# Tuning an antibody against a DUF433 protein

The target is a bacterial DUF433 domain-containing protein: MPDELMTREVERLIAGLGAGIESSPEVCGGEPCVAGTRITVRTLEQYRRQGLTEAQLLDAYPALRATDLVNAWAYVAAHPGEVERLIREDEEA

The starting antibody Fv, numbered sequentially along each chain (residues without VH or VL are the target's): VH: EVQLVESGGGVVQPGGSLRLSCAASGFTISENPMHWVRQAPGKGLEWVSVISRSGNFLYYADSVKGRFSISRDDSKNSLYLQMNSLRTEDTALYYCAKVDVDMYDLYSDPDFVMDVWGQGTTVTVSS VL: QSVLTQPPSASGTPGQRVTISCSGSSSNIGSLGVNWYQQLPGTAPKLLIYSNNQRPSGVPDRFSGSKSGTSASLAISGLQSEDEADYYCAANPNLWIAVFGGGTKLTVL

Predicted complex (target, then binder):
Amino acid sequence: MPDELMTREVERLIAGLGAGIESSPEVCGGEPCVAGTRITVRTLEQYRRQGLTEAQLLDAYPALRATDLVNAWAYVAAHPGEVERLIREDEEA
Amino acid sequence: EVQLVESGGGVVQPGGSLRLSCAASGFTISENPMHWVRQAPGKGLEWVSVISRSGNFLYYADSVKGRFSISRDDSKNSLYLQMNSLRTEDTALYYCAKVDVDMYDLYSDPDFVMDVWGQGTTVTVSS
Amino acid sequence: QSVLTQPPSASGTPGQRVTISCSGSSSNIGSLGVNWYQQLPGTAPKLLIYSNNQRPSGVPDRFSGSKSGTSASLAISGLQSEDEADYYCAANPNLWIAVFGGGTKLTVL
């Protein structure tokens, strides 16, 4: 009983990672994007690495909400190899 | 109709000051990033300054940093550029420009393009 | 100087196709959308191309743009005398900050 509840709680937390992020082959070449937008996780991470703050990102993109950034950063944390590859490919293209 | 009209240009000596104005109509100035861009006689376009939609983030070209100040008065729907310690190399036609925050396509990230420009106001800095 | 490099001039005759190049770096063209502005003699610049290859409403489809690596190109097909203008490439590093190419003066012979 306690172990089953712990497992469900962990599964619920894991299911929340990457939520709000979508990939579609016809949008931005299939890159992961903030759901309902064309704002890629790669672009947000590139700006974060350049030192831009969340306040600056929210100011720049009218369609972006604070929860979208939380979801984007969770996606980066869950898929670091994919995001690093996408950044390298974008910078080398 | 979306329109931008600059004013406040003139002739001034080096070390002097001018304040440029940009009156916006057909849109709410505080909902869009706004730029100043200048063009010296016979030369290309040079970006000068930007103010973000919130007004909380201001950026300047290195050539004007510390001397120029961008500001906005939302009640007058107007953008300003305060220019201090003017130099002869500041001589130019000064444009204000509006960013289109909703310009998107189906295949790429949103872009921060200057979709509407004014006709400019001339600043001449000479002895 | 300019972060983005363009040839200072280009020319063509009516009906021809002309291309204007724009050379940048991985920190601008290589990772950002490229925009193009047209400046007719004695007028303010006008947005011509955004997001590398997209045309705003009212821009004829004979204007097209492309990007490859750290370079971009504007092509004008079916050249007309009213296309005689200065053309600037641009990019927006760090979100709002803009950079312009040095401009290309297009002459229609």

All structures and binding effects here come from computation, not measurement.

## 1. VL W96F

VL Trp96, in CDR-L3, rests against Gln56, Asp59 and Ala60. Does phenylalanine here favour or disfavour predicted binding?

It favours binding, and this mutant becomes the working design. The smaller ring keeps Gln56 and Ala60 but leaves Asp59, while VL Leu32 gains Tyr47. Less bulk may let the light chain settle closer.

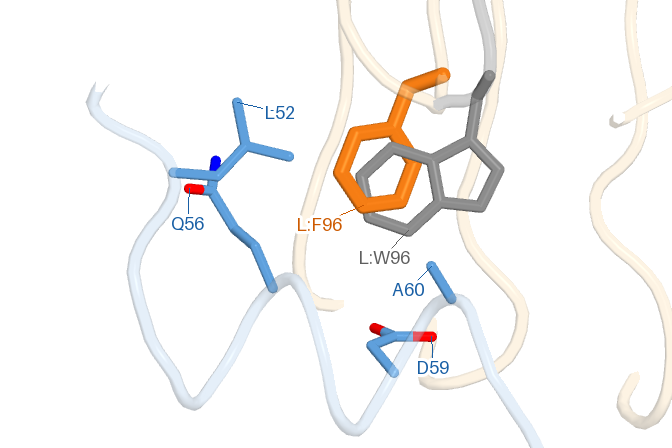
VL W96F near Leu52, Gln56, Asp59 and Ala60, with the old side chain gray, the new orange and target residues blue. In every panel, a dashed line is a polar contact in that particular model; the description keeps to bonds found in a majority of the models.

## 2. VH S52R

VH Ser52, in CDR-H2, hydrogen-bonds to Asp59. With arginine, would the modelled antibody hold on more firmly?

No, far less firmly, and no reliable pose emerges. Despite its complementary charge, arginine is probably too long for this spot.

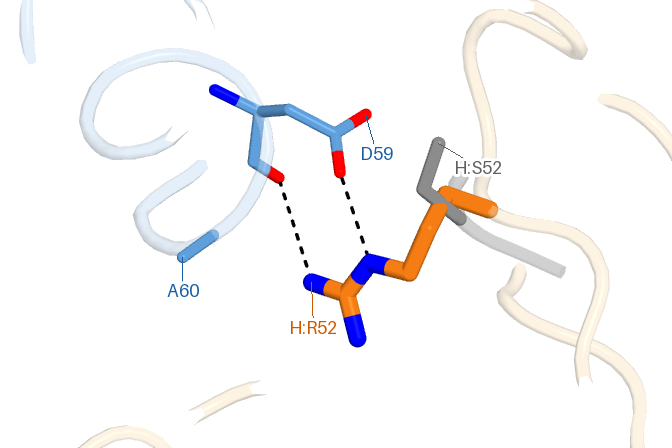
VH S52R near Asp59 and Ala60.

## 3. VH S54P/F57L/D105N with VL G30I

VH Ser54 bonds to Asp59 through backbone and side chain, and VH Phe57 covers Ala55, Gln56 and Asp59. VH Asp105 grazes Arg38, as VL Gly30 does Asp90 and Glu91. Is this mutant predicted to strengthen or weaken binding?

To weaken it greatly, leaving the pose uncertain. Proline, lacking both hydroxyl and backbone NH, is a suspect, but four mutations share the blame.

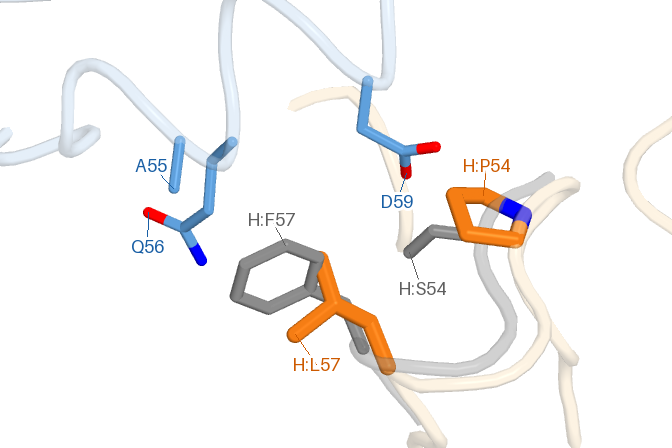
VH S54P/F57L near Ala55, Gln56 and Asp59.

## 4. VH S52D/F57G

These mutations replace a hydrogen bond to Asp59 and the ring lying over Ala55, Gln56 and Asp59. Is complex formation favoured or disfavoured in the model?

Strongly disfavoured, with no dependable placement. The new aspartate may repel Asp59, and glycine offers no side chain to pack.

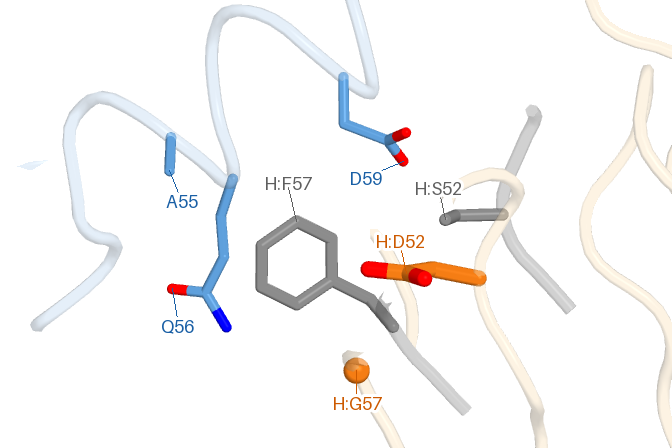
VH S52D/F57G near Ala55, Gln56 and Asp59.

## 5. VH R53G

VH Arg53 makes two hydrogen bonds with Asp59 and leans on Pro62. Can glycine be expected to benefit engagement?

No, it is highly detrimental. Glycine only brushes Asp59. Even the bond from the antibody's backbone disappears, suggesting that arginine helps position the loop.

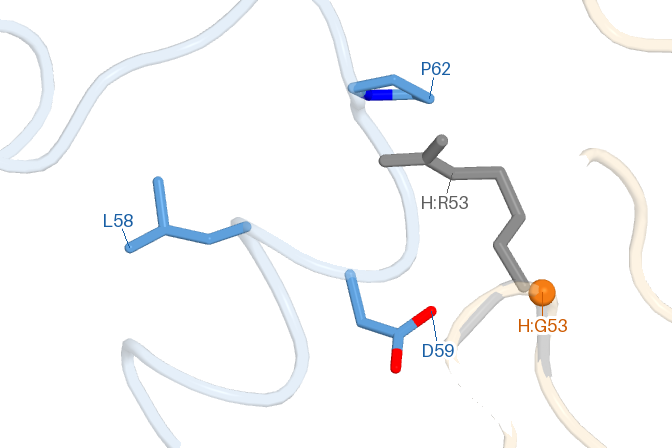
VH R53G near Leu58, Asp59 and Pro62.

## 6. VH D109E with VL L95P

VH Asp109, in CDR-H3, now just reaches Thr43. VL Leu95 sits against Tyr47, Leu52, Ala60 and Tyr61. Does this pair favour or disfavour predicted binding?

It favours binding, and both mutations enter the working design. Glutamate, one carbon longer, hydrogen-bonds to Thr40 and Thr43 and forms a salt bridge with Arg42. Proline keeps all of leucine's partners except Tyr61, and VL Asn94 gains Tyr47. Extra reach is a plausible cause, though proline may also help by stiffening its loop.

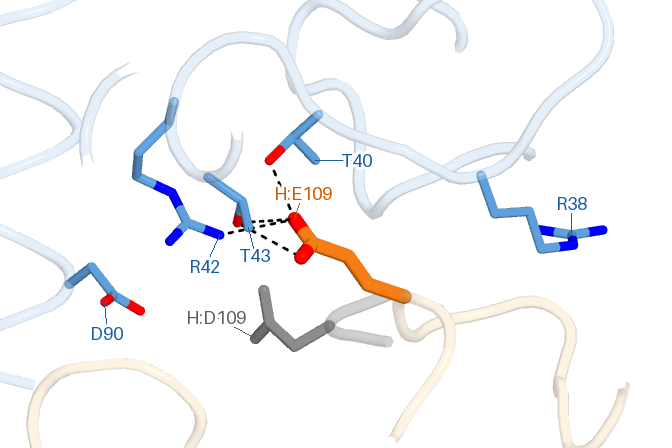
VH D109E near Arg38, Thr40, Arg42 and Thr43.

## 7. VH R53Q/D105R with VL S31H/N94E

VH Arg53 grips Asp59 and Pro62, and the VH Asp105 backbone bonds to Arg38. VL Ser31 skims Gln46, Tyr47, Gln50 and Asp90, while VL Asn94 meets Tyr47 and Leu52. Would the modelled mutant hold on more firmly?

No, much less firmly. Histidine packs against Gln46 and Tyr47 and bonds to Gln50, but glutamine keeps only one Asp59 bond, the new arginine finds no stable partner, and glutamate loses Tyr47. The heavy-chain losses may outweigh histidine's gains.

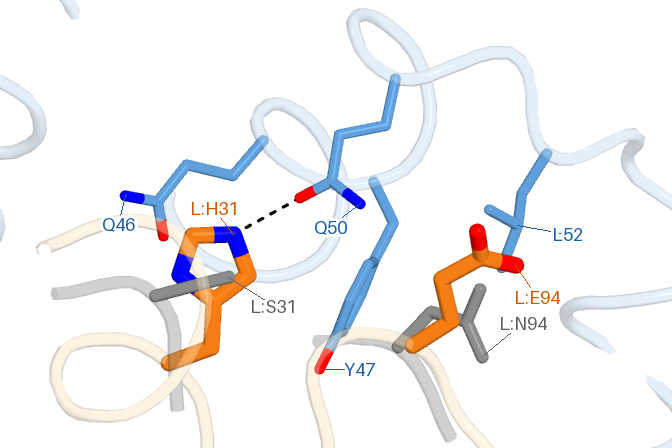
VL S31H/N94E near Gln46, Tyr47, Gln50 and Leu52.

## 8. VL S31Q/F96I

VL Ser31 makes only glancing contacts, whereas VL Phe96 lies on Gln56 and Ala60. Is this pair predicted to strengthen or weaken binding?

To weaken it. Glutamine bonds to Gln50, but isoleucine shifts to Leu52, abandoning both of the ring's partners. A flat ring may cover that helical surface better than a branched chain.

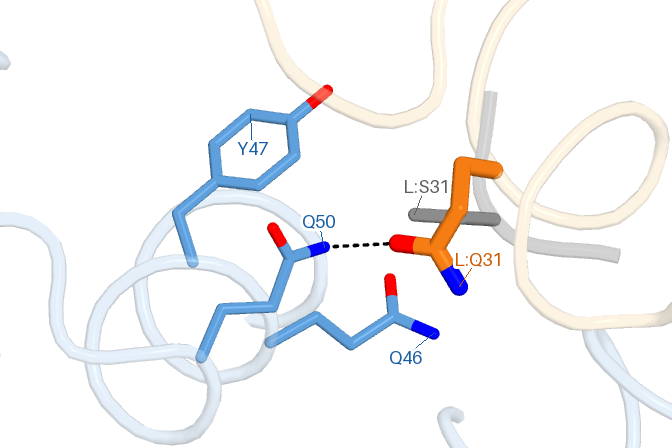
VL S31Q near Gln46, Tyr47 and Gln50.

## 9. VH L106Q with VL L32I/N94V/P95G

The VH Leu106 backbone bonds to Arg38. VL Leu32, VL Asn94 and VL Pro95 all touch Tyr47; the last two also meet Leu52, and the proline Ala60. Is modelled complex formation favoured or disfavoured?

Disfavoured. The Arg38 bond survives and valine adds Ala60, but isoleucine moves to Gln50 and glycine makes no lasting contact. Losing proline's packing and rigidity is one possible explanation.

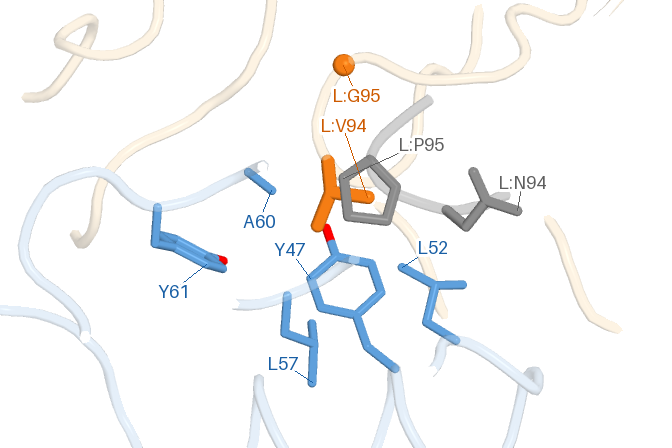
VL N94V/P95G near Tyr47, Leu52 and Ala60, with the old binder laid onto the new pose.

## 10. VH Y104W

VH Tyr104, in CDR-H3, has no consistent partner. Can tryptophan be expected to benefit engagement?

No, it is essentially inconsequential, so tyrosine stays. The larger ring merely grazes Arg38, apparently burying little surface.

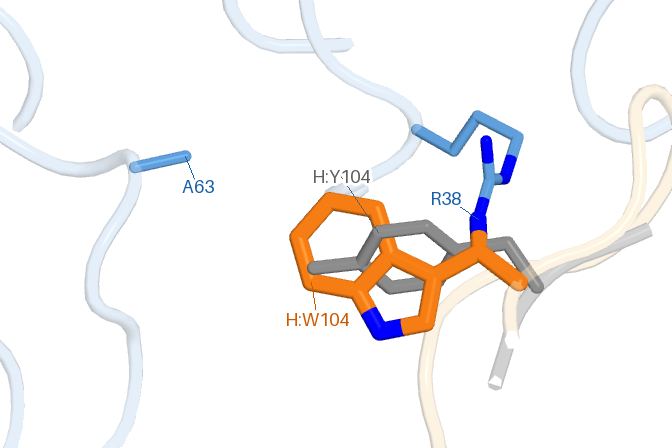
VH Y104W near Arg38 and Ala63.

## 11. VH N32D/L106R/E109D with VL P95L

VH Asn32 has no regular contact, the VH Leu106 backbone bonds to Arg38, and VH Glu109 engages Thr40, Arg42 and Thr43. VL Pro95 meets Tyr47, Leu52 and Ala60. Does this mutant favour or disfavour predicted binding?

It strongly disfavours binding. Leucine adds Leu57 and Tyr61, but the shorter acid at VH 109 loses its hydrogen bonds and salt bridge, and arginine loses the Arg38 bond. VH Asp32 remains unengaged. Extra hydrophobic contact seemingly cannot offset the polar losses.

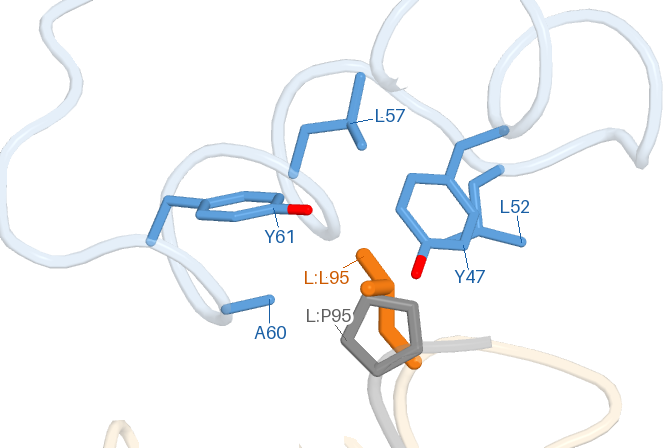
VL P95L near Tyr47, Leu52, Leu57, Ala60 and Tyr61.

## 12. VH Y107R

VH Tyr107 lightly touches Cys28 and Arg38. With arginine, would the modelled antibody hold on more firmly?

No, about as firmly as before, and the mutation is not kept. A backbone-to-backbone bond with Cys28 appears, but it requires no particular side chain.

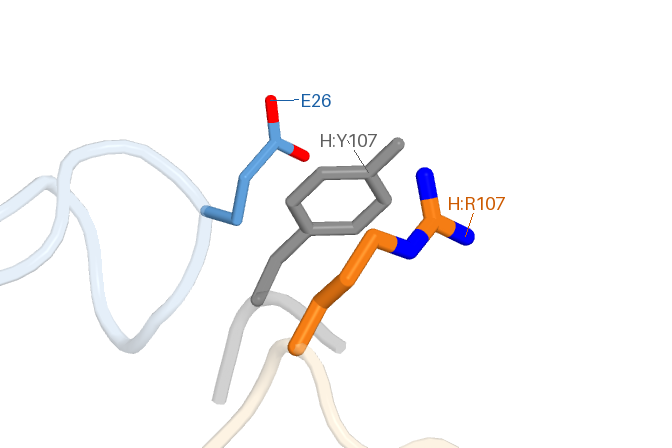
VH Y107R near Glu26.

## 13. VH E31D/V101E with VL S31G/G33K

VH Glu31 and VL Gly33 lack stable contacts, VH Val101 rests on Pro62, and VL Ser31 skims Gln46, Tyr47, Gln50 and Asp90. Is this mutant predicted to strengthen or weaken binding?

To strengthen it, so all four join the working design. None of the new residues makes more than a glancing contact. VH Tyr107 gains Glu26 packing and the Cys28 backbone bond, while VH Leu106 loses Arg38 and VL Leu32 loses Tyr47. These contacts do not clearly explain the gain.

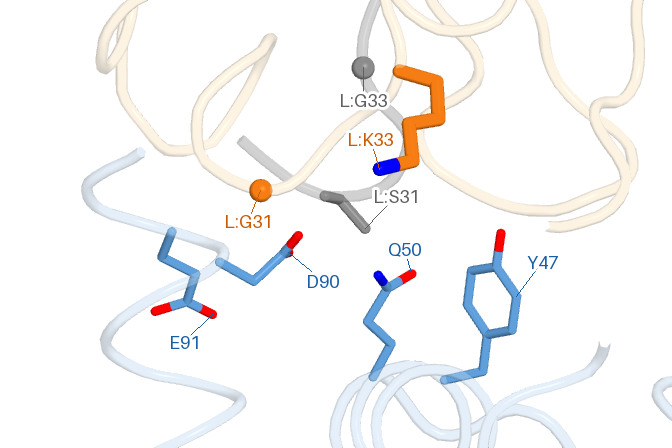
VL S31G/G33K near Tyr47, Gln50, Asp90 and Glu91.

## 14. VH S54P/Y107D with VL G31L/K33T

VH Ser54 bonds twice to Asp59, and VH Tyr107 holds Glu26 and Cys28. VL Gly31 brushes Asp90 and Glu91, while VL Lys33 has no steady partner. Is modelled complex formation favoured or disfavoured?

Strongly disfavoured. Proline touches Asp59 without bonding, and aspartate loses the hold on Glu26 and Cys28, perhaps through charge repulsion. Leucine gains Glu91, and threonine stays unengaged. Both S54P mutants fare badly, though neither isolates that mutation.

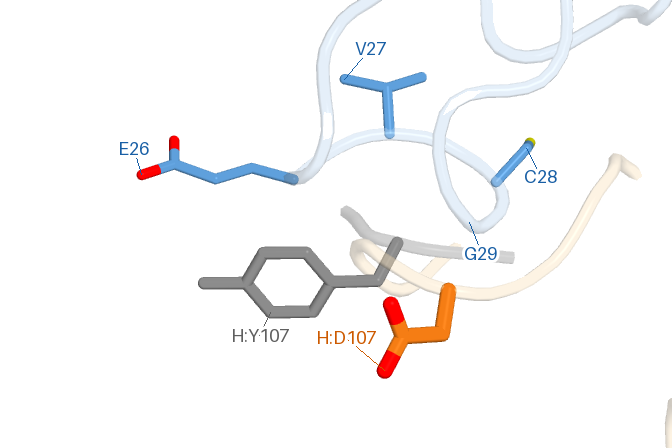
VH Y107D near Glu26, Val27 and Cys28.

## 15. VH Y107R

In the current working design, VH Tyr107 lies against Glu26 and bonds to the Cys28 backbone. Can arginine now be expected to benefit engagement?

No, it again makes little difference, and tyrosine stays. The Cys28 bond persists while the Glu26 packing goes, suggesting that this packing is dispensable.

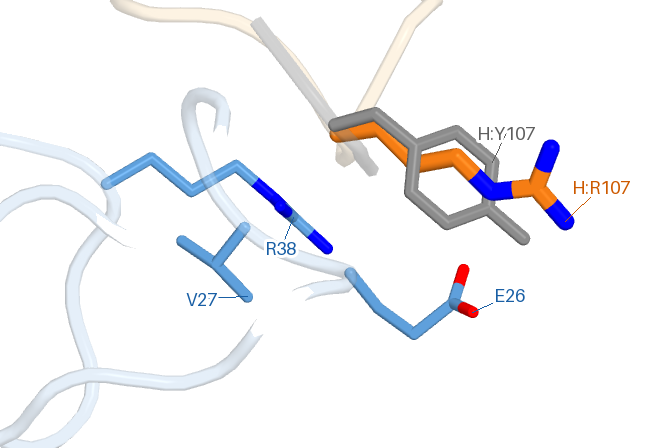
VH Y107R near Glu26, Val27 and Arg38.

## What this target wants

The best design is mutant 13, carrying VH E31D/V101E/D109E and VL S31G/G33K/L95P/W96F. Its modelled interface is confident, and its predicted binding is far better than at the start.

Its sequence: VH: EVQLVESGGGVVQPGGSLRLSCAASGFTISDNPMHWVRQAPGKGLEWVSVISRSGNFLYYADSVKGRFSISRDDSKNSLYLQMNSLRTEDTALYYCAKVDEDMYDLYSEPDFVMDVWGQGTTVTVSS VL: QSVLTQPPSASGTPGQRVTISCSGSSSNIGGLKVNWYQQLPGTAPKLLIYSNNQRPSGVPDRFSGSKSGTSASLAISGLQSEDEADYYCAANPNPFIAVFGGGTKLTVL

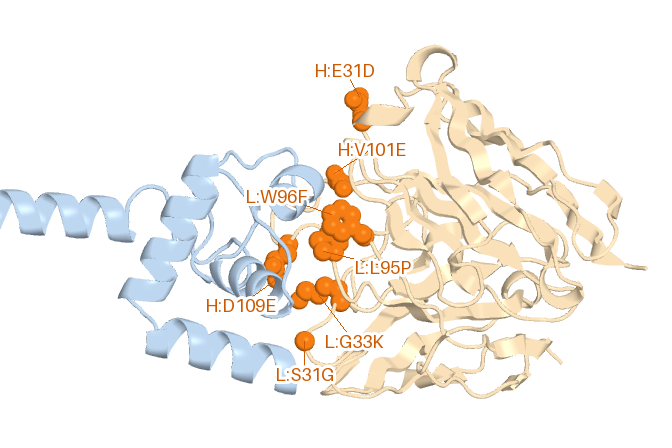
The final complex, with the target pale blue, the antibody pale orange and changed side chains as orange spheres.

The predictions favour keeping CDR-H2 wrapped around Asp59: small hydroxyl side chains at VH 52 and 54, arginine at VH 53, and the rings of VH Phe57 and VH Tyr59 beside Gln56. Every mutant that alters this loop fares far worse.

In CDR-H3, they favour an acid at VH 109 long enough to reach Thr40, Arg42 and Thr43, alongside backbone bonds to Arg38 and Cys28 and the packing of VH Pro110 and VH Phe112 on Tyr61. VH 104 tolerates tryptophan, and VH 107 arginine.

In CDR-L3, they favour compact hydrophobic residues: proline at VL 95 against Tyr47, Leu52 and Ala60, and phenylalanine at VL 96 against Gln56 and Ala60.

They argue against bulk at VH 52 and glycine at VH 53 and, less certainly, against proline at VH 54, aspartate at VH 52 or 107, glycine at VL 95, and trading established anchors for new contacts around Gln50.